Q: What chemical problem does this site pose for an antibody Fv? The target is a lipoyl-binding domain-containing protein from Thermoactinomycetaceae, possibly just one domain of it.

Target sequence: MKIQSSIVSSYHGTVVKIFHPFSLSFRKDQPLFLIRTKEGLLKEVVADSPGTIHSFEVSVGDEVVPGMILAYTEEDLSDYESGHDSKASETC

Starting Fv: VH: EVQLVQSGAEVKKPGASVKVSCKASGYTFIEHVIYWVRQAPGQGLEWIGEIFAKYDLKNFNEKFKSRATLTVDTSTSTAYLELSSLRSEDTAVYYCARRGYPDYWGQGTLVTVSS VL: DIQMTQSPSSLSASVGDRVTITCKASQNIDDSLAWFQQKPGKAPKGLIRSASTLESGVPSRFSGSGSGTDFTLTISSLQPEDFATYYCQQVNDNSWTFGQGTKVEIK

A model of the two together, with the target as the first chain:
């Protein structure tokens, strides 16, 4: 099952890096953004499900807050509940 | 038991370079930022810059950007600060620290620049 | 760069005294402020993060308050081991500026 979704920040901080997937495809737990928090820590924003990037909504240097949309995506939820298929079927 | 162990004291002449090492243990080296601070005798703390080994990301205090080099060796979990074109005002104790909850600090490295 | 100004530069106090140190930022830094303690010949030690959150193992006599530009470190009842120099640091931007320090000396 594929749905329209988004990647949101869990952090208040500044975008330091955007990890552009070469084919716009990403796997579960793949880092997509690196945020420097107000405490000076570097935190990754990861994908909860596999999918594809529709659009990036922020740029490096942008300030973000919790709940802010960083990207719009199309996510494949058919692997979301099972977990075993996504890990067992992961290719190099 | 996070530990940061720094190299020993250095005496340098003006115009030379110095390279201070900071060997980290007790945590996953690439997952944390290492930053550098110096303290001239009788003076306060001055932030120099930072490096995040996982993605080789660096930020510098503009004052030092042209003279400071930050590198890591992930195979030995060691961070390095190199400062070139030394002047007498660069005489200070140089600290490395790991950003976290809490931060952990190295013991400091005295660099003396004198003719 | 964001300038951090501490007040006072030094103070003399007795064991048991209530000590208050202030730190002022040249622009709004929200709560992106840390406090450090440094004893002679030793590396700084973190006391407080995010303006008011005590680091693990820090005695409860230490407290921090403030947001925006005006911040305070308070030691409610000074102990012999608290004679040290205290620094604030802003972590709001990539310059990570320290205050000049406040030396707390025995009276």
């Amino acid at each position: 099952m594929k749905i329209q979704s988004s990647i949101v920040s869990s952090y208040h901080g500044t975008v330091v890096k955007i990890f552009h997937p070469f084919s716009l495809s990403f796997r579960k737990d793949q880092p997509l953004f690196l945020i420097r928090t107000k405490e000076g820590l570097l935190k990754e924003v990861v994908a909860d499900s596999p999918g594809t990037i529709h659009s990036f909504e922020v740029s490096v240097g942008d300030e973000v807050v919790p709940g802010m949309i960083l990207a719009y995506t199309e996510e494949d939820l058919s692997d979301y509940e099972s977990g075993h298929d996504s890990k067992a079927s992961e290719t190099c | 038991e996070v530990q940061l162990v720094q190299s020993g004291a250095e005496v340098k002449k003006p115009g030379a370079s110095v390279k201070v090492s900071c060997k980290a243990s007790g945590y996953t080296f690439i997952e944390h930022v290492i930053y550098w601070v110096r303290q001239a005798p009788g003076q306060g703390l001055e932030w120099i810059g930072e490096i995040f080994a996982k993605y080789d990301l660096k930020n510098f205090n503009e004052k030092f950007k042209s003279r400071a080099t930050l590198t890591v060796d992930t195979s030995t979990s060691t961070a390095y600060l190199e400062l070139s074109s030394l002047r007498s005002e660069d005489t200070a104790v140089y600290y490395c620290a790991r950003r976290g909850y809490p931060d952990y600090w190295g013991q400091g490295t005295l660099v003396t620049v004198s003719s | 760069d964001i300038q951090m100004t501490q007040s006072p530069s030094s103070l003399s106090a007795s064991v048991g005294d209530r000590v208050t140190i202030t730190c002022k930022a040249s622009q709004n830094i929200d709560d992106s402020l840390a406090w450090f303690q440094q004893k002679p010949g030793k590396a700084p030690k973190g006391l407080i993060r995010s303006a008011s959150t005590l680091e693990s193992g820090v005695p409860s006599r230490f407290s921090g308050s403030g947001s925006g530009t005006d911040f305070t470190l308070t030691i409610s009842s000074l102990q012999p081991e608290d004679f040290a120099t205290y620094y604030c640091q802003q972590v709001n931007d990539n310059s990570w500026t320290f205050g000049q320090g406040t030396k707390v000396e025995i009276k």

A: The site mixes grease with charge. A binder must cover the target's L34, L41 and L42 while accommodating its positive R36 and K38 and its negative E39, E44 and E63. Every verdict on binding here rests on computed assessments of predicted structures, with nothing measured. Binder residues are marked heavy or light, unmarked ones are the target's, and numbering is sequential along each chain.

Q: What does heavy Y55→A, in CDR-H2, do?

A: It underperforms the start in silico by a wide margin. The tyrosine lies against F19 and L34 and hydrogen-bonds to E44. Alanine has neither ring nor hydroxyl, which probably explains why the variant finds no reliable binding position.

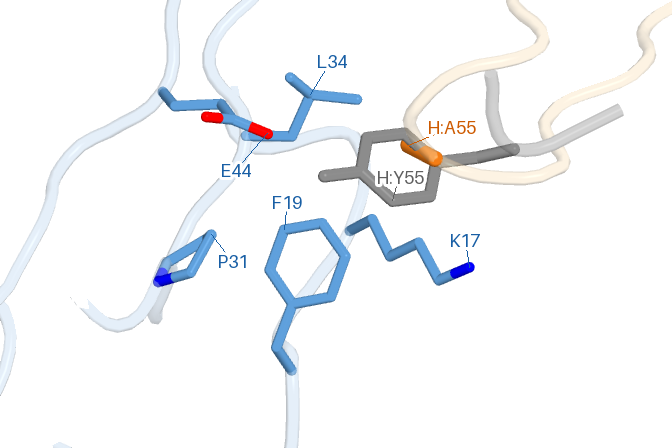
Heavy Y55→A near target F19, L34 and E44, with the old side chain gray, the new one orange and target residues blue. In every panel, a dashed line is a polar contact in that particular model; the description keeps to bonds found in a majority of the models.

Q: And heavy V33→L + heavy G100→M, in CDR-H1 and CDR-H3?

A: The modelled interface deteriorates sharply. The valine rests on L42 and the glycine grazes L41, while the variant cannot be placed with confidence. Crowding is plausible, since both residues grow, but either could be responsible.

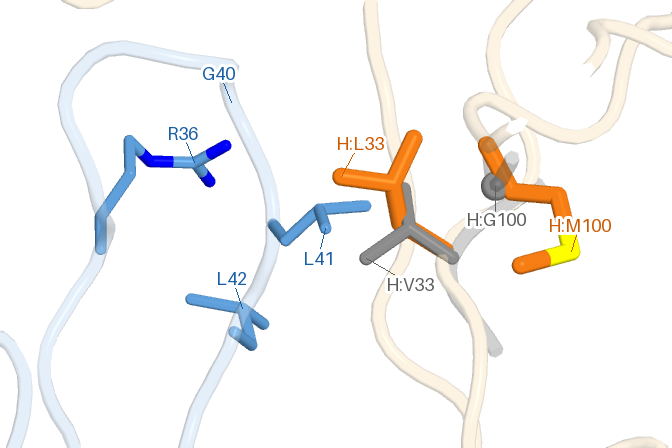
Heavy V33→L + heavy G100→M, laid onto the earlier pose, near target L41 and L42.

Q: What about heavy R99→I + heavy Y101→W, both in CDR-H3?

A: This pair underperforms in silico. The arginine lies against G40 and L41, and the tyrosine against E39 and L41. The step removes a charge and enlarges a ring, but the resulting pose is too uncertain to show which matters.

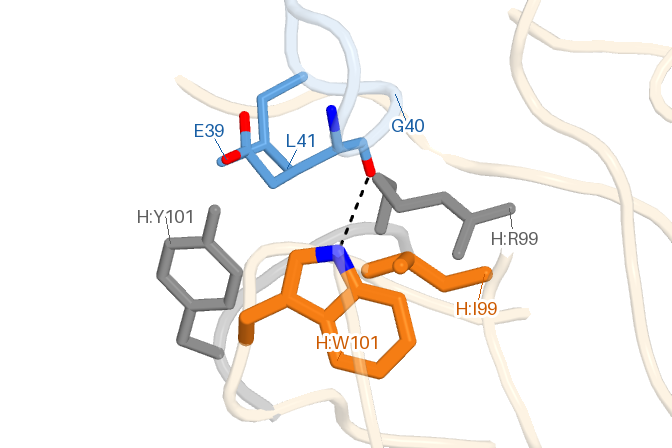
Heavy R99→I + heavy Y101→W beside target E39, G40 and L41.

Q: How does heavy K54→Y + light W96→E, in CDR-H2 and CDR-L3, fare?

A: It underperforms badly in silico, with no dependable pose. Tyrosine cannot keep the lysine's salt bridge to E44, and glutamate lacks the broad ring that covers R36 and G40. Either loss could contribute.

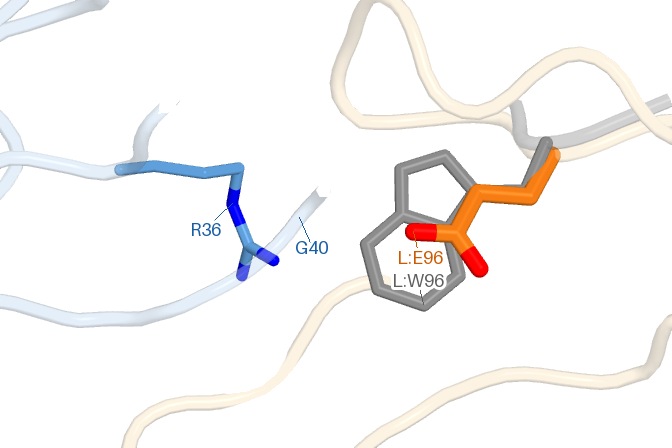
Light W96→E, laid onto the earlier pose, near target R36 and G40.

Q: And heavy K54→S + light S32→A, the latter in CDR-L1?

A: Again the modelled interface deteriorates greatly, and the docking is uncertain. Light S32 touches K38 and hydrogen-bonds to its backbone, and alanine has no hydroxyl to offer. Both steps that remove heavy K54 fare poorly, suggesting that its salt bridge matters, though neither isolates it.

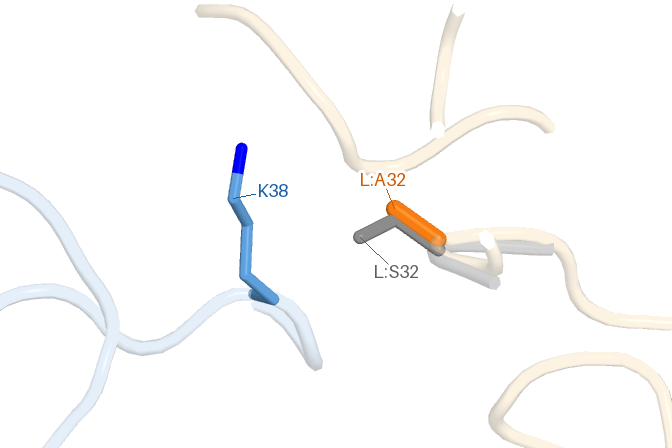
Light S32→A, laid onto the earlier pose, near target K38.

Q: What comes of heavy Y101→I + light D93→F, in CDR-H3 and CDR-L3?

A: The modelled interface improves, and this design replaces the start as the running best. Isoleucine keeps the tyrosine's contact with L41, a good nonpolar match, and lets go of E39. Light 93 has no consistent partner before or after, so the contacts do not reveal which change helps.

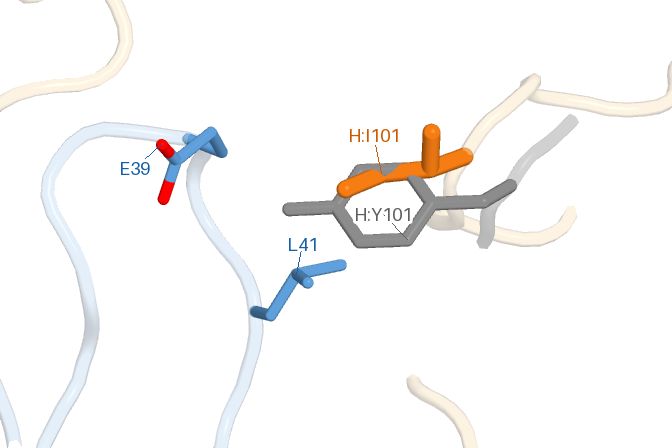
Heavy Y101→I beside target E39 and L41.

Q: What about heavy F52→L, in CDR-H2?

A: It greatly underperforms the running best in silico. Phenylalanine spans L34 and L42, whereas leucine reaches only L42. Being hydrophobic is apparently not enough, and this patch seems to need the ring's breadth.

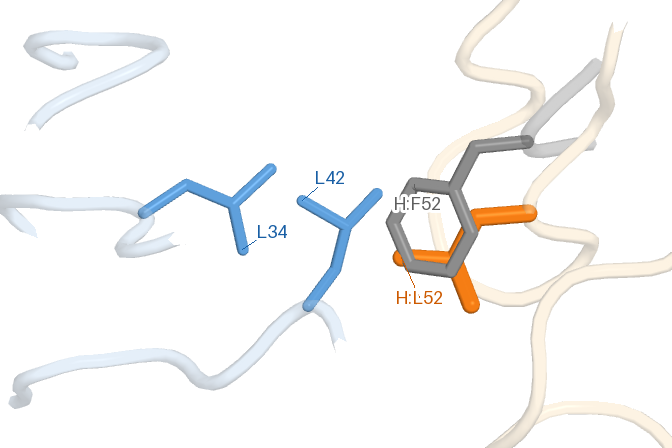
Heavy F52→L beside target L34 and L42.

Q: And light N92→W, in CDR-L3?

A: This change outperforms in silico and is carried forward. The asparagine, hydrogen-bonded to K38 at the start, has no steady partner in the running best. Tryptophan reaches T14 and E63, and light F93 now settles against V60 and G61. Light V91 shifts from E39 to G40, and light S32 loses its bond to the K38 backbone. The wider packing probably outweighs that loss.

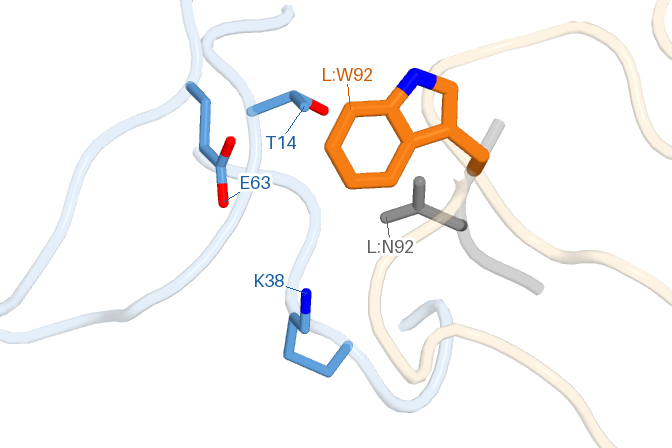
Light N92→W beside target T14, K38 and E63.

Q: How does light D30→Y + light W92→L, in CDR-L1 and CDR-L3, turn out?

A: The modelled interface deteriorates severely. Tyrosine packs against H12 and E63 and replaces the aspartate's like-charge encounter with E63 by a hydrogen bond, but forfeits a salt bridge to K38. Leucine keeps T14, adding a backbone hydrogen bond, yet leaves E63. Light F93 also loses V60 and its backbone bond to R36. The losses seem to dominate, though neither change can be blamed alone.

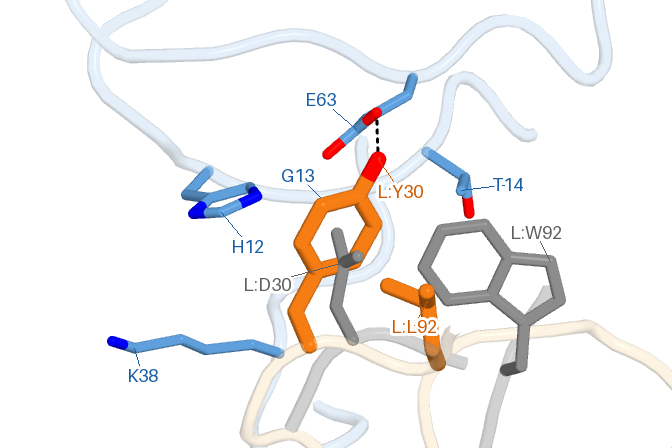
Light D30→Y + light W92→L beside target H12, T14, K38 and E63.

Q: What does heavy G100→V do in CDR-H3?

A: It underperforms heavily in silico. Glycine only brushes L41, and the valine variant has no trustworthy pose. Together with the earlier methionine, this suggests that the loop either lacks room for a side chain here or needs glycine's backbone freedom.

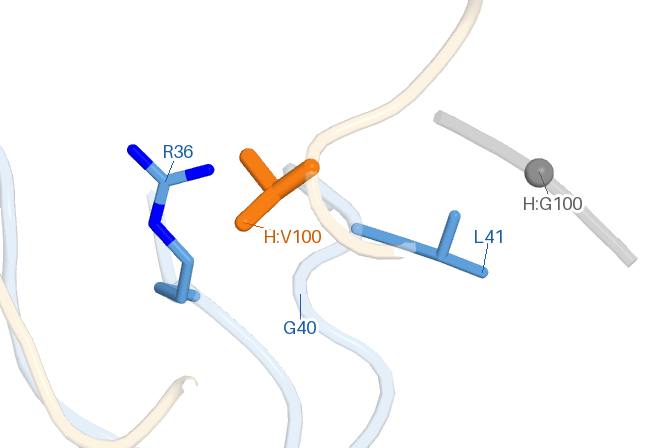
Heavy G100→V, laid onto the earlier pose, near target R36, G40 and L41.

Q: And heavy L57→D, in CDR-H2?

A: The modelled interface holds about level, so the running best stays. Leucine scarcely meets L34, while aspartate forms a salt bridge with K17. Meanwhile heavy Y55 loses contact with L34, which may cancel the gain.

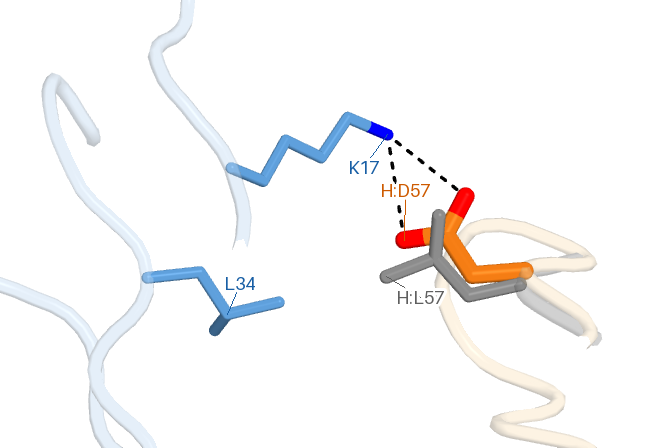
Heavy L57→D beside target K17 and L34.

Q: What about heavy R99→K, in CDR-H3?

A: Lysine outperforms arginine in silico and joins the running best. It keeps the positive charge and the packing against G40, but drops a hydrogen bond to the E39 backbone. These contacts do not explain the gain.

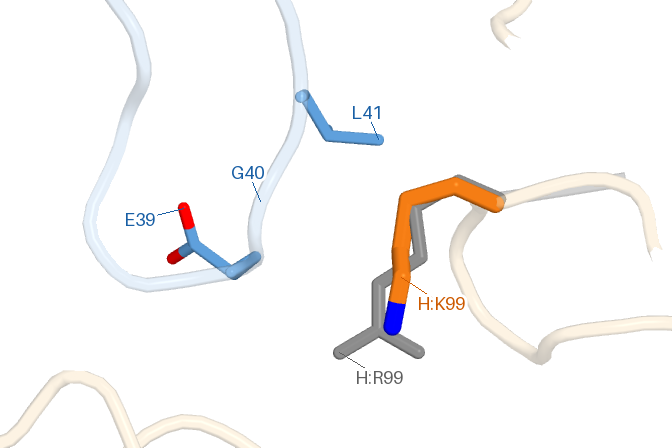
Heavy R99→K beside target E39, G40 and L41.

Q: How does light D31→E + light W96→I, in CDR-L1 and CDR-L3, fare?

A: The modelled interface improves, and both changes are kept. Glutamate preserves the aspartate's salt bridge to K38 without its packing, and isoleucine gives up the tryptophan's contacts with R36 and G40. Why this helps is unclear, but the ring at light 96 is evidently dispensable in this setting.

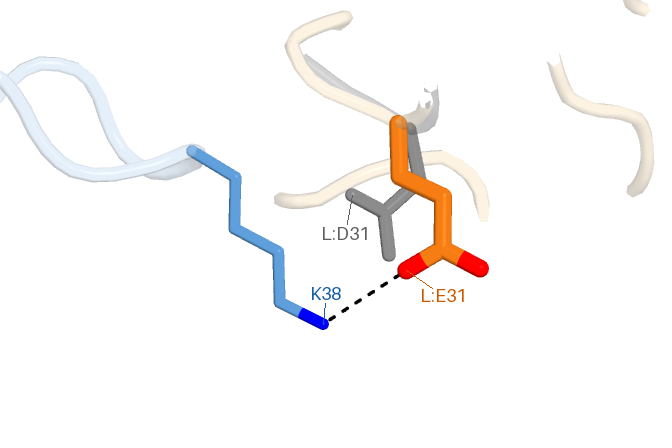
Light D31→E beside target K38.

Q: And heavy K99→R + light F93→H, in CDR-H3 and CDR-L3?

A: That step underperforms in silico. The phenylalanine by now lies across T14, V15, V16, V60 and G61, with backbone hydrogen bonds to T14 and R36. Histidine keeps those bonds and adds others to the V15 and G61 backbones, but stops packing against V15 and V60. Arginine adds L41 to its G40 contact, yet sits near the like-charged R36. Elsewhere, heavy Y55 gains P31 and light R49 gains E39. Reduced nonpolar cover, charge repulsion or both could account for the decline.

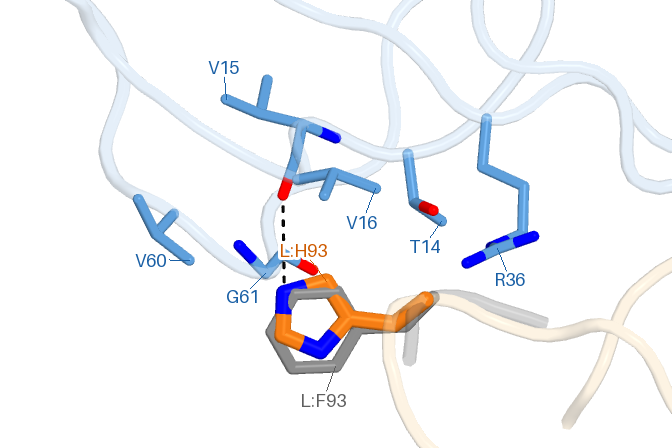
Light F93→H beside target T14, V15, V16, R36, V60 and G61.

Q: What comes of light D30→E + light S32→M, both in CDR-L1?

A: The modelled interface deteriorates. Glutamate loses the aspartate's hydrogen bond to H12 and presses against E63, still acid beside acid. Methionine extends beyond K38 to G13, T14 and R36. Heavy I101 picks up E39, while light S50 loses its hydrogen bond to that residue. The added packing apparently fails to repay the lost polar bonds.

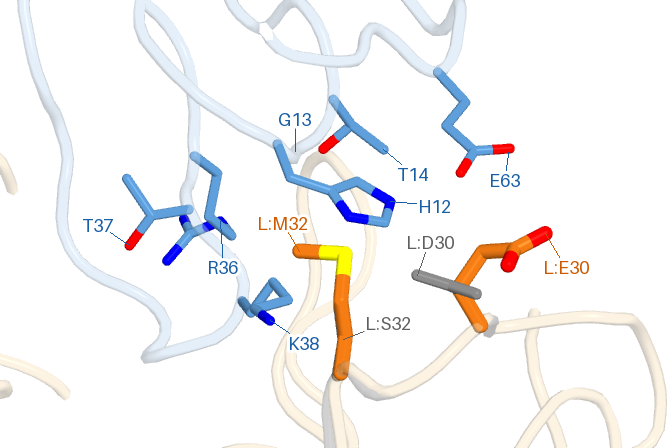
Light D30→E + light S32→M beside target H12, T14, R36, K38 and E63.

Q: What about heavy I101→M, in CDR-H3?

A: In silico it underperforms by a large margin. Methionine keeps L41 and also touches E39, as the original tyrosine does, so lost contact is no explanation. A compact, branched side chain may simply fit better than a long or aromatic one.

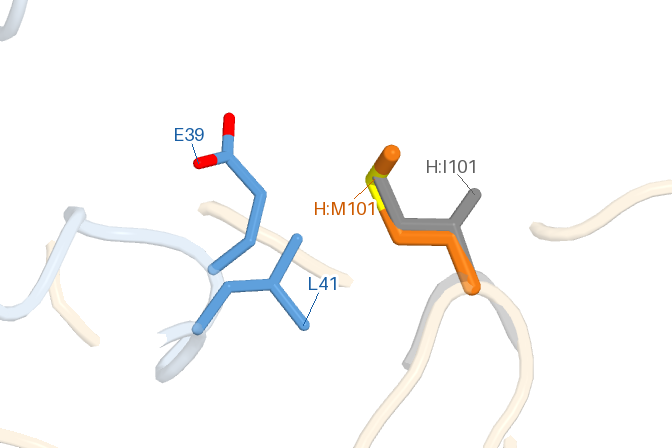
Heavy I101→M beside target E39 and L41.

Q: And heavy Y55→K + light F93→Y, in CDR-H2 and CDR-L3?

A: The modelled interface deteriorates steeply, leaving no convincing pose. Lysine could in principle pair with E44, but it lacks the ring that covers F19 and L34. Tyrosine brings a hydroxyl to the valine-rich patch under light F93. The earlier alanine result casts suspicion on the heavy change without clearing the light one.

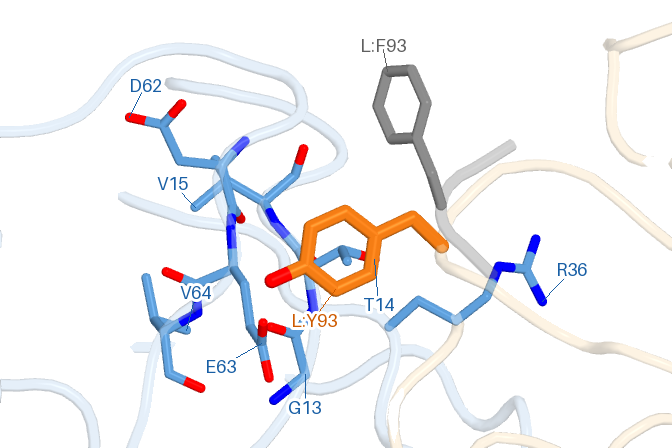
Light F93→Y, laid onto the earlier pose, near target T14, V15, R36 and E63.

Q: Which design comes out best overall?

A: The one carrying heavy R99→K + heavy Y101→I + light D31→E + light N92→W + light D93→F + light W96→I. It far outperforms the start in silico, and its interface is predicted with confidence.

Final Fv: VH: EVQLVQSGAEVKKPGASVKVSCKASGYTFIEHVIYWVRQAPGQGLEWIGEIFAKYDLKNFNEKFKSRATLTVDTSTSTAYLELSSLRSEDTAVYYCARKGIPDYWGQGTLVTVSS VL: DIQMTQSPSSLSASVGDRVTITCKASQNIDESLAWFQQKPGKAPKGLIRSASTLESGVPSRFSGSGSGTDFTLTISSLQPEDFATYYCQQVWFNSITFGQGTKVEIK

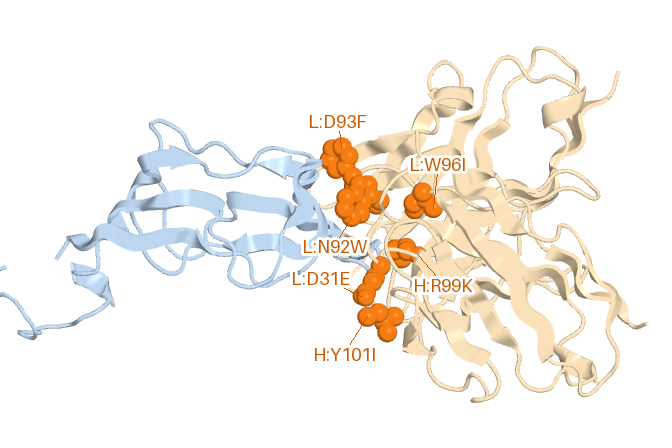
The whole final complex, with the target pale blue, the binder pale orange and side chains that differ from the start as orange spheres.

Q: So what does this target want from a binder?

A: The predictions favor broad rings on its strands: heavy F52 over L34 and L42, heavy Y55 over F19 and L34 with a hydrogen bond to E44, and light W92 over T14 and E63. Light F93 covers the valine patch, though no step isolates it. Near G40 and L41, they favor lysine at heavy 99, glycine at heavy 100 and isoleucine at heavy 101.

Around that packing, the best model pairs heavy E50 with R36, heavy K54 with E44 and light E31 with K38, while light D30 and light S50 hydrogen-bond to H12 and E39, respectively. The predictions disfavor shrinking the CDR-H2 rings, adding bulk at heavy 100 and putting methionine at heavy 101. Extra contacts alone are no guarantee of a better modelled interface, particularly when they displace existing packing or polar bonds.